Fitting a minibinder to an MqsA family antitoxin

A surface that mixes oily side chains, charged groups and exposed backbone poses an awkward chemical problem. Covering the oily parts is favorable, but each polar group stripped of water needs a new partner. Our target, a type II toxin-antitoxin system MqsA family antitoxin from Chloroflexota, presents such a surface to an 80-residue minibinder.

Target sequence: MKCIICRQAEVIPGLTTVTLERGGLTLVIKGVPARVCPNCGEAYLDEDVSARLLLDAEAMAEAGTLVDVRQFVPA

Starting binder: HSYRIETVTIDGFEFRLLKEEEGGLLAAVFFENEEGETLAVLFESREAAERFLERVEKGDDPFQKAMAEAVRILIEEYLQ

A model of the two together, with the target as the first chain:
Amino acid sequence: MKCIICRQAEVIPGLTTVTLERGGLTLVIKGVPARVCPNCGEAYLDEDVSARLLLDAEAMAEAGTLVDVRQFVPA
Amino acid sequence: HSYRIETVTIDGFEFRLLKEEEGGLLAAVFFENEEGETLAVLFESREAAERFLERVEKGDDPFQKAMAEAVRILIEEYLQ
């Protein structure tokens, strides 16, 4: 897949770090699978990965955590 | 918290715009690539979405133009 934003490179499988802020929560999730552009650095996530991150962020916010750093856990 | 998902169609391209309703900064654009796979770009802030918009709006193919419009809509709703 050619990068949708820069059109200068093919995206490659890799890992990215996603930072989510929700209310008073700052959540950093490392090791997230993505297609990453080696030219511009944009990361494209599969739909199921995105849904998992949203669920994790919601659960963390409900637990009252202010800051957390986690490793992405594959299904 | 809840997320609102809005589907927009621009020039025949379908996008799903996800935004947090209140108190959150998370937003996303879902789209289908040429292979028929659904992908997402997540935005952690208004500034991240604006930087993405600046890059994609420089493109001149129909999908890049449609994506730029979708992201503009997301920014307007996200930043209200």
């Amino acid at each position: 897949m050619k990068c949708i934003i820069c059109r200068q490179a093919e995206v490659i499988p890799g890992l990215t770090t996603v930072t989510l802020e929700r209310g008073g929560l700052t959540l950093v999730i490392k090791g997230v699978p993505a297609r990453v552009c080696p030219n511009c650095g944009e990361a494209y996530l599969d739909e199921d990965v995105s849904a998992r991150l949203l669920l994790d962020a919601e659960a963390m916010a409900e637990a009252g955590t202010l800051v957390d750093v986690r490793q992405f856990v594959p299904a | 918290h809840s997320y609102r998902i809005e589907t927009v169609t621009i020039d025949g391209f379908e996008f799903r715009l996800l935004k947090e309703e209140e108190g959150g900064l998370l937003a996303a654009v879902f789209f289908e690539n040429e292979e028929g796979e659904t992908l997402a770009v997540l935005f952690e802030s208004r500034e991240a979405a604006e930087r993405f918009l600046e890059r994609v709006e420089k493109g001149d193919d129909p999908f890049q133009k449609a994506m730029a419009e979708a992201v503009r809509i997301l920014i307007e709703e996200y930043l209200q």

Every structure here, and every gain, loss or tie, is computed rather than measured. Each variant is built on the working design, the best so far, and its replacements carry forward only if it beats that design.

1. Is the L26N, F31W and L39M variant affinity-enhancing, affinity-reducing or neutral? Affinity-enhancing, by prediction, so it becomes the working design. Binder N26 keeps leucine's contacts with target L20 and L54 and adds a hydrogen bond to the backbone of target E21. Binder W31 covers target I4 and Y44 as phenylalanine does, while position 39 trades target M1 and D46 for R35 and Y44. The hydrogen bond is an appealing explanation, but this variant cannot apportion the credit.

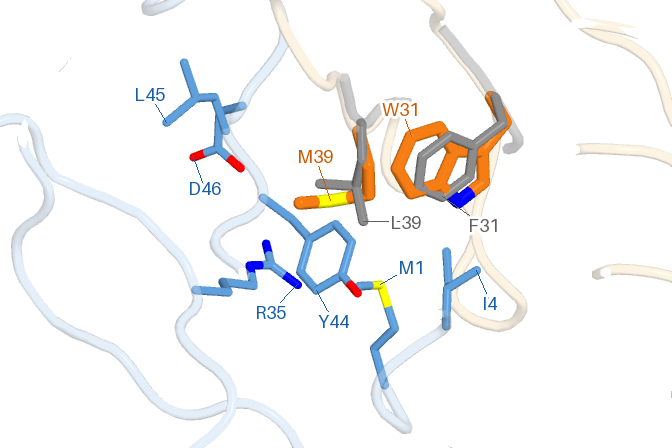
L39M and F31W near target M1, I4, R35, Y44 and D46, with old side chains gray, new ones orange and target residues blue. These views use one predicted model apiece and draw its polar contacts as dashes; the description keeps to bonds found in a majority of the models.

2. Would the Y3F and E54R variant outcompete the working design? Yes, the prediction is that it would, and both replacements stay. Binder Y3 has no stable contact in the working design, whereas F3 rests against target L54. Shedding the hydroxyl may suit that oily helix surface. Binder position 54 makes no lasting contact either way, though an indirect contribution is possible.

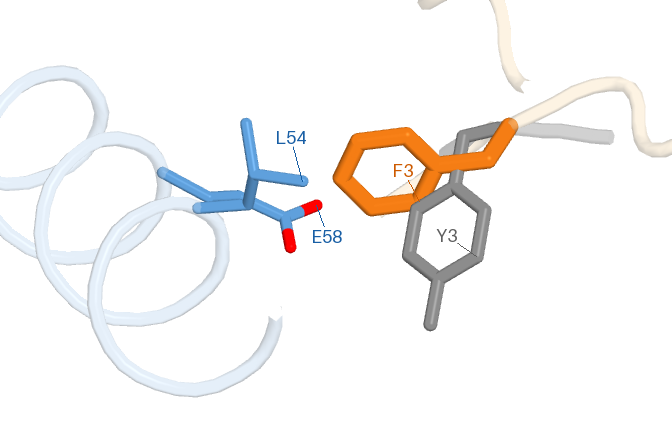
Y3F beside target L54 and E58.

3. Could G24F and V56L cost the binder some grip? Yes, the predicted grip loosens. Binder position 24 still only grazes target E21, R22 and G23, and position 56 still meets target I5. However, binder G23 and L25 lose their backbone hydrogen bonds to target G23 and E21, respectively. Glycine may permit a loop shape that phenylalanine resists.

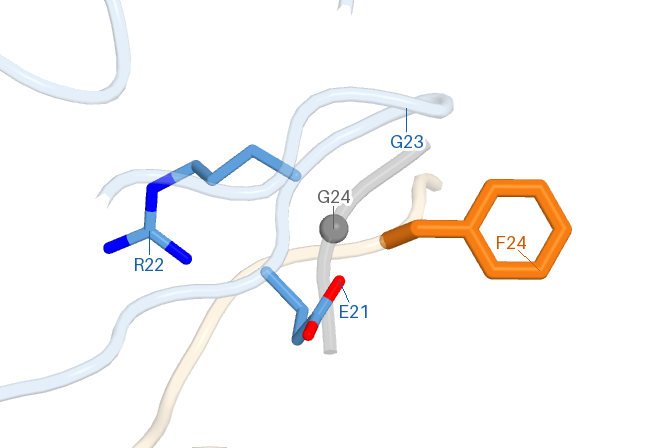
G24F beside target E21, R22 and G23.

4. What do K19R and G24F do to binding? It is predicted to weaken. Neither lysine nor arginine at binder strand position 19 engages the target, and F24 lacks even glycine's faint contact. The same loop hydrogen bonds disappear, which strengthens the suspicion against G24F.

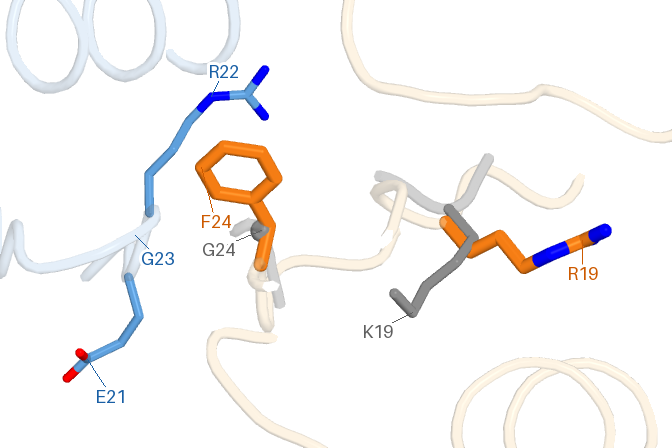
G24F and K19R with target E21, R22 and G23.

5. Does binding get worse or better with V56L and M67L? Worse, the computation suggests. Both sit in binder helices, where position 56 stays against target I5 and position 67 still just brushes target I4. Elsewhere, binder E44 leaves target T19 and binder D61 settles against target R7. These small shifts offer no clear explanation.

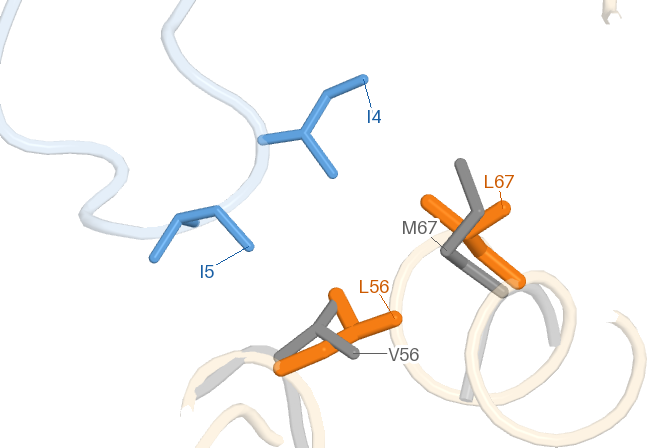
V56L and M67L near target I4 and I5.

6. Do H1Q, W31F and Q64T enhance affinity, reduce it or leave it alone? They reduce predicted affinity. The binder's first residue loses a marginal contact with target E58, and F31 keeps target I4 and Y44 while adding M1. The likelier trouble is in the second helix: binder Q64 hydrogen-bonds to the backbone of target I4 and I5, and threonine seems too short to do so.

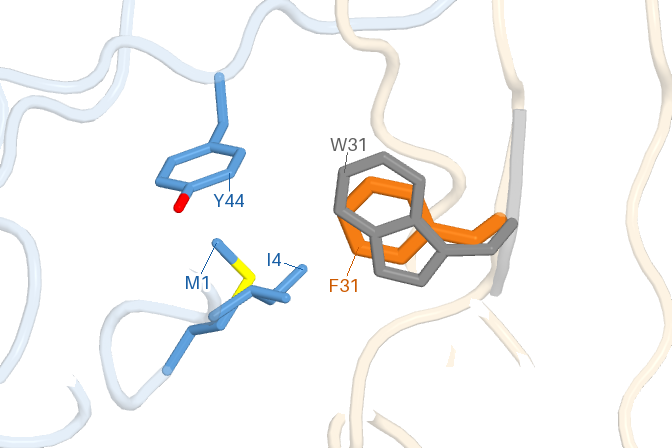
W31F among target M1, I4 and Y44.

7. Would the G23Y and M39F variant beat the working design to the target? No, it is predicted to lose by a wide margin. Binder Y23 preserves the backbone bond to target G23, but F39 abandons target R35 and Y44 for M1. Neighboring binder T38 also loses its backbone bond to target E47. A rigid ring may fit this strand less well than flexible methionine.

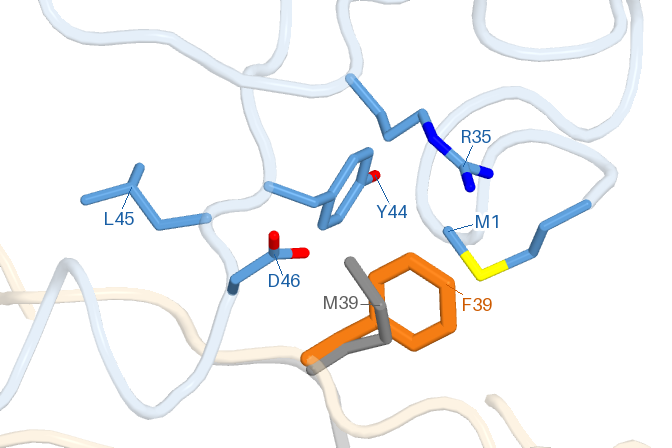
M39F near target M1, R35 and Y44.

8. Could E22D, W31F and V56L loosen the binder's hold? No, the modelled hold stays about the same, and none is adopted. Binder position 22 still skims target R22, F31 retains target I4 and Y44 and adds M1, and L56 meets target I5. These conservative replacements preserve the local chemistry, suggesting that either aromatic ring can serve at 31.

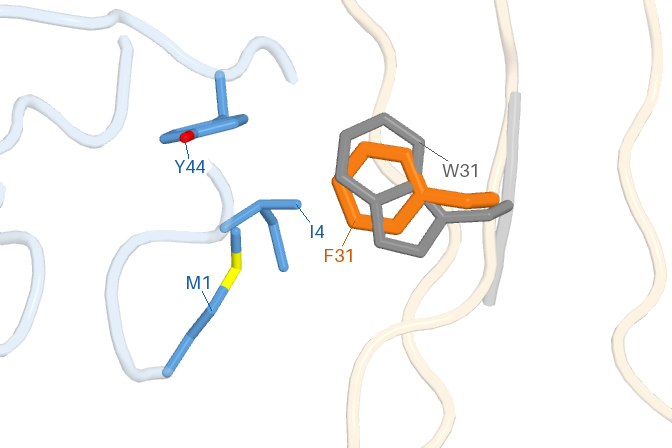
W31F with target M1, I4 and Y44.

9. What consequence do N26L, W31F and V56L have? Predicted binding becomes weaker. The last two also appear in the preceding tie, so suspicion falls on N26L. Leucine still touches target L20 and L54, but its side chain cannot hydrogen-bond to target E21. The backbone bonds from binder G23 and L25 vanish too, as though asparagine holds the loop in place.

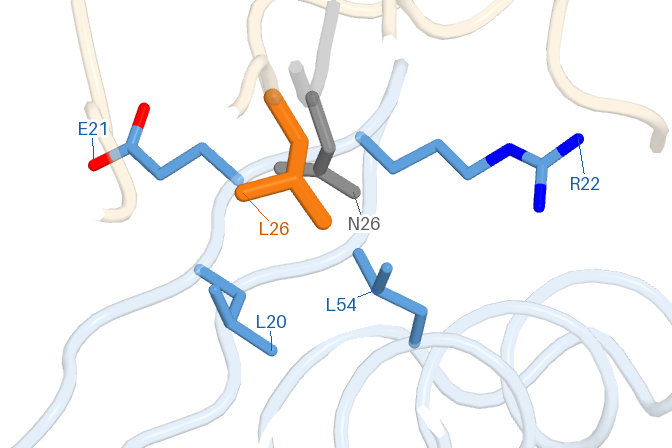
N26L near target L20, E21, R22 and L54.

10. Is binding better or worse with N26R and E44L? Much worse, by prediction. Binder R26 reaches target A57 but loses the bond to E21 and brings a positive charge near target R22, where repulsion is plausible. Binder L44 keeps target T19 and L20 but drops E21, and the backbone bonds from binder G23 and L25 break again.

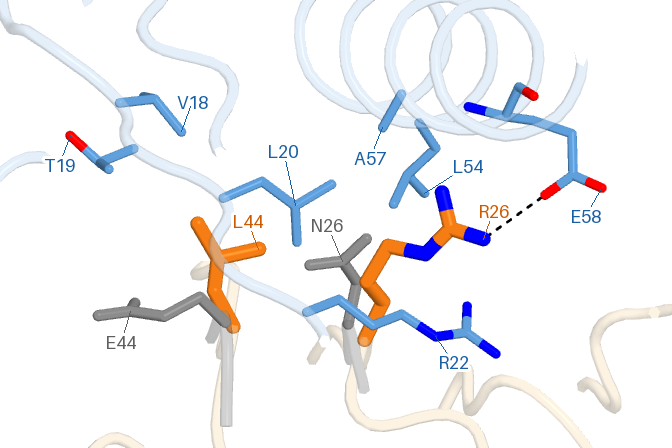
N26R and E44L near target T19, L20, R22, L54 and A57.

11. Should N26L with Q64T be classed as enhancing, reducing or neutral? As strongly reducing, in computed affinity. Binder position 26 loses its hydrogen bond to target E21, and position 64 loses those to target I4 and I5. Removing both amides probably weakens two separate attachments to the target's backbone at once.

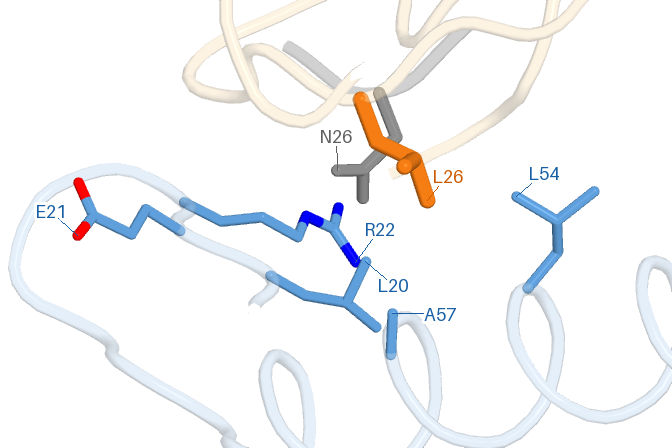
N26L beside target L20, E21 and L54.

12. Would the H1F and A40K variant win a contest with the working design? No, it is expected to lose heavily. No reliable bound arrangement emerges, so the new contacts are unknown. In the working design, binder H1 only grazes target E58, while A40 pairs backbone to backbone with target L45. A long, charged lysine may be hard to accommodate where the strands meet.

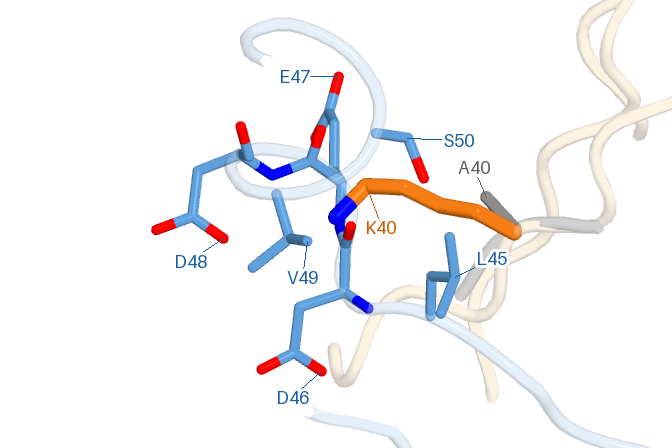
A40K laid onto the working design's pose, near target L45, D46, E47 and S50.

13. Could H1K, E20D and Q64W cost some grip? Yes, the predicted grip loosens greatly, and the binder's placement is too uncertain to read. Beyond the peripheral first residue, the replacements alter binder E20, which forms a salt bridge with target R22, and the backbone-binding Q64. Aspartate may fall short and tryptophan may crowd the site, but both ideas are conjecture.

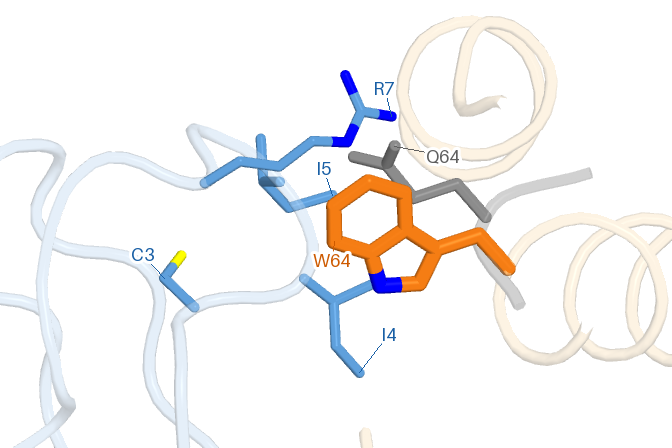
Q64W with target C3, I4, I5 and R7.

14. What happens to binding with L25Y and N26I? It weakens in the prediction. Binder Y25 maintains its backbone bond to target E21, an interaction that needs no particular side chain. Binder I26 touches target L20, E21 and R22 but gives up target L54 and asparagine's hydrogen bond. Once more, hydrocarbon seems a poor substitute for the amide.

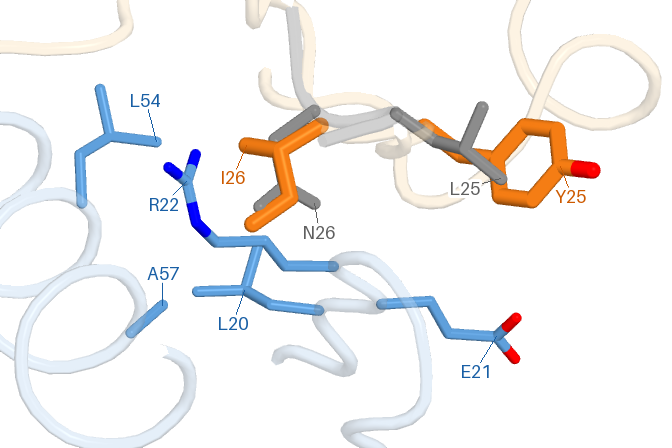
N26I and L25Y near target L20, E21, R22 and L54.

15. Do E37I and A40G make binding worse or better? Worse, as modelled. Isoleucine removes the salt bridge between binder E37 and target R35, leaving only glancing contact. Binder G40 keeps the backbone bond to target L45, although glycine generally makes strands less stable. Either effect could contribute.

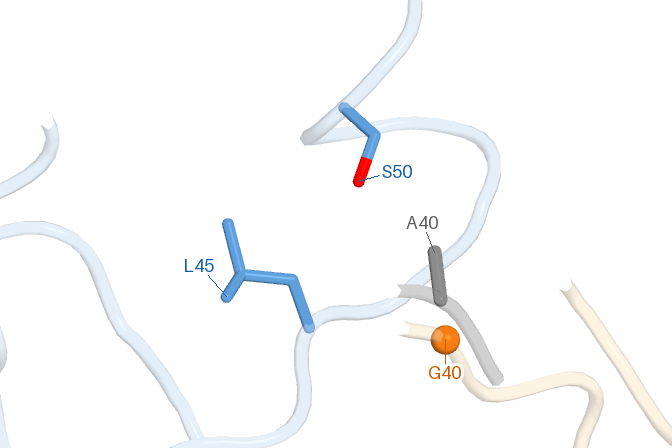
A40G beside target L45 and S50.

16. Is the A48S and V56L variant affinity-enhancing, affinity-reducing or neutral? It is predicted to be enhancing, and both replacements join the working design. In the binder's first helix, position 48 has no steady target contact before or after, and L56 meets target I5 as valine does. Binder M67 now leans on target I4, but that contact and V56L both occur in losing variants too, so the contacts leave the gain unexplained.

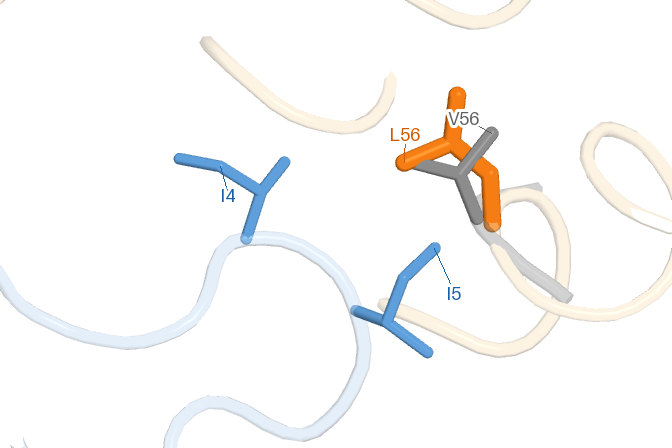
V56L beside target I4 and I5.

17. Would the N26L and K58A variant outcompete this working design? No, it is predicted to fall far behind. Binder position 58 has no stable target contact in either form. Binder L26 loses the hydrogen bond to target E21 and the contact with L20, and the neighboring loop's backbone bonds go too. Binder S2 also releases target E58.

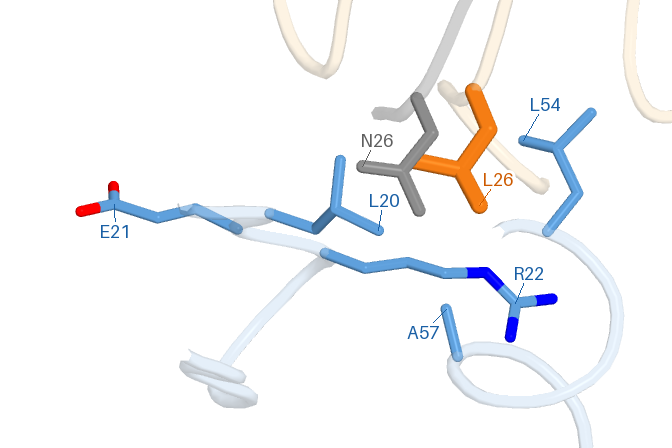
N26L with target L20, E21, R22 and L54.

18. Could V8A and N26L weaken the binder's grip? Yes, the computed grip loosens sharply. Binder strand position 8 makes no steady target contact, though shrinking it might affect the fold. Binder L26 lies against target L20, R22 and L54, yet the hydrogen bonds from binder positions 23, 25 and 26 are all gone. Oily contact apparently does not make up for them.

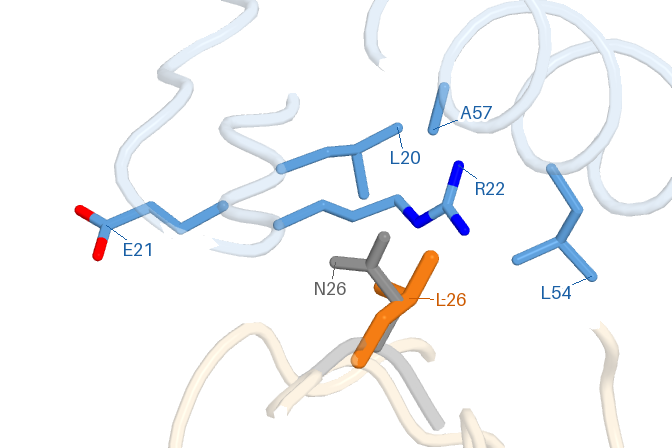
N26L among target L20, E21, R22, L54 and A57.

The best design is variant 16, which carries Y3F, L26N, F31W, L39M, A48S, E54R and V56L and is predicted to bind far better than the starting binder.

Final sequence: HSFRIETVTIDGFEFRLLKEEEGGLNAAVFWENEEGETMAVLFESRESAERFLRRLEKGDDPFQKAMAEAVRILIEEYLQ

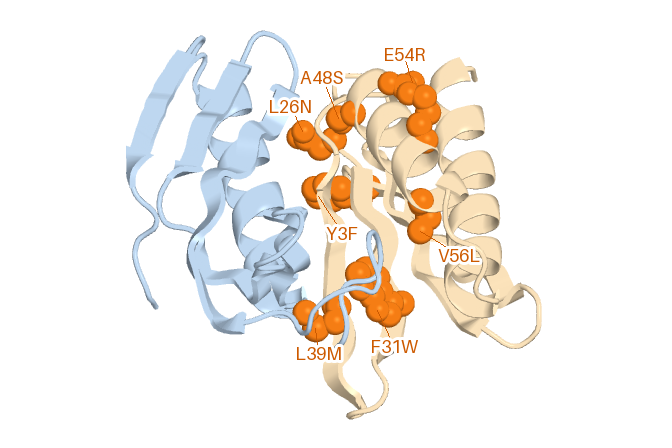
The final complex, with the target pale blue, the binder pale orange and side chains that differ from the start as orange spheres.

What does this target want? The predictions favor a binder that satisfies its exposed backbone. The strongest case is for a small amide, asparagine, at binder position 26, since every variant that removes it fares worse, though always alongside other replacements. Binder Q64 offers a longer amide to target I4 and I5. Binder G23, L25, T38 and A40 bond through their own backbones, apparently helped by glycine at 24, flexible methionine at 39 and a small side chain at 40.

Around those bonds, the favored design covers target L54 with binder F3 and L18, target I4 and Y44 with an aromatic ring at 31, and target I4 and I5 with oily helix residues at 52, 56, 63 and 67. Binder E20, E37 and D61 pair with target R22, R35 and R7, while binder R16 and R55 meet target E47 and E42. The predictions argue against binder variants with oily or positive side chains at 26, bulky rings at 24 or 39, lysine or glycine at 40, no acid at 37, or threonine or tryptophan at 64.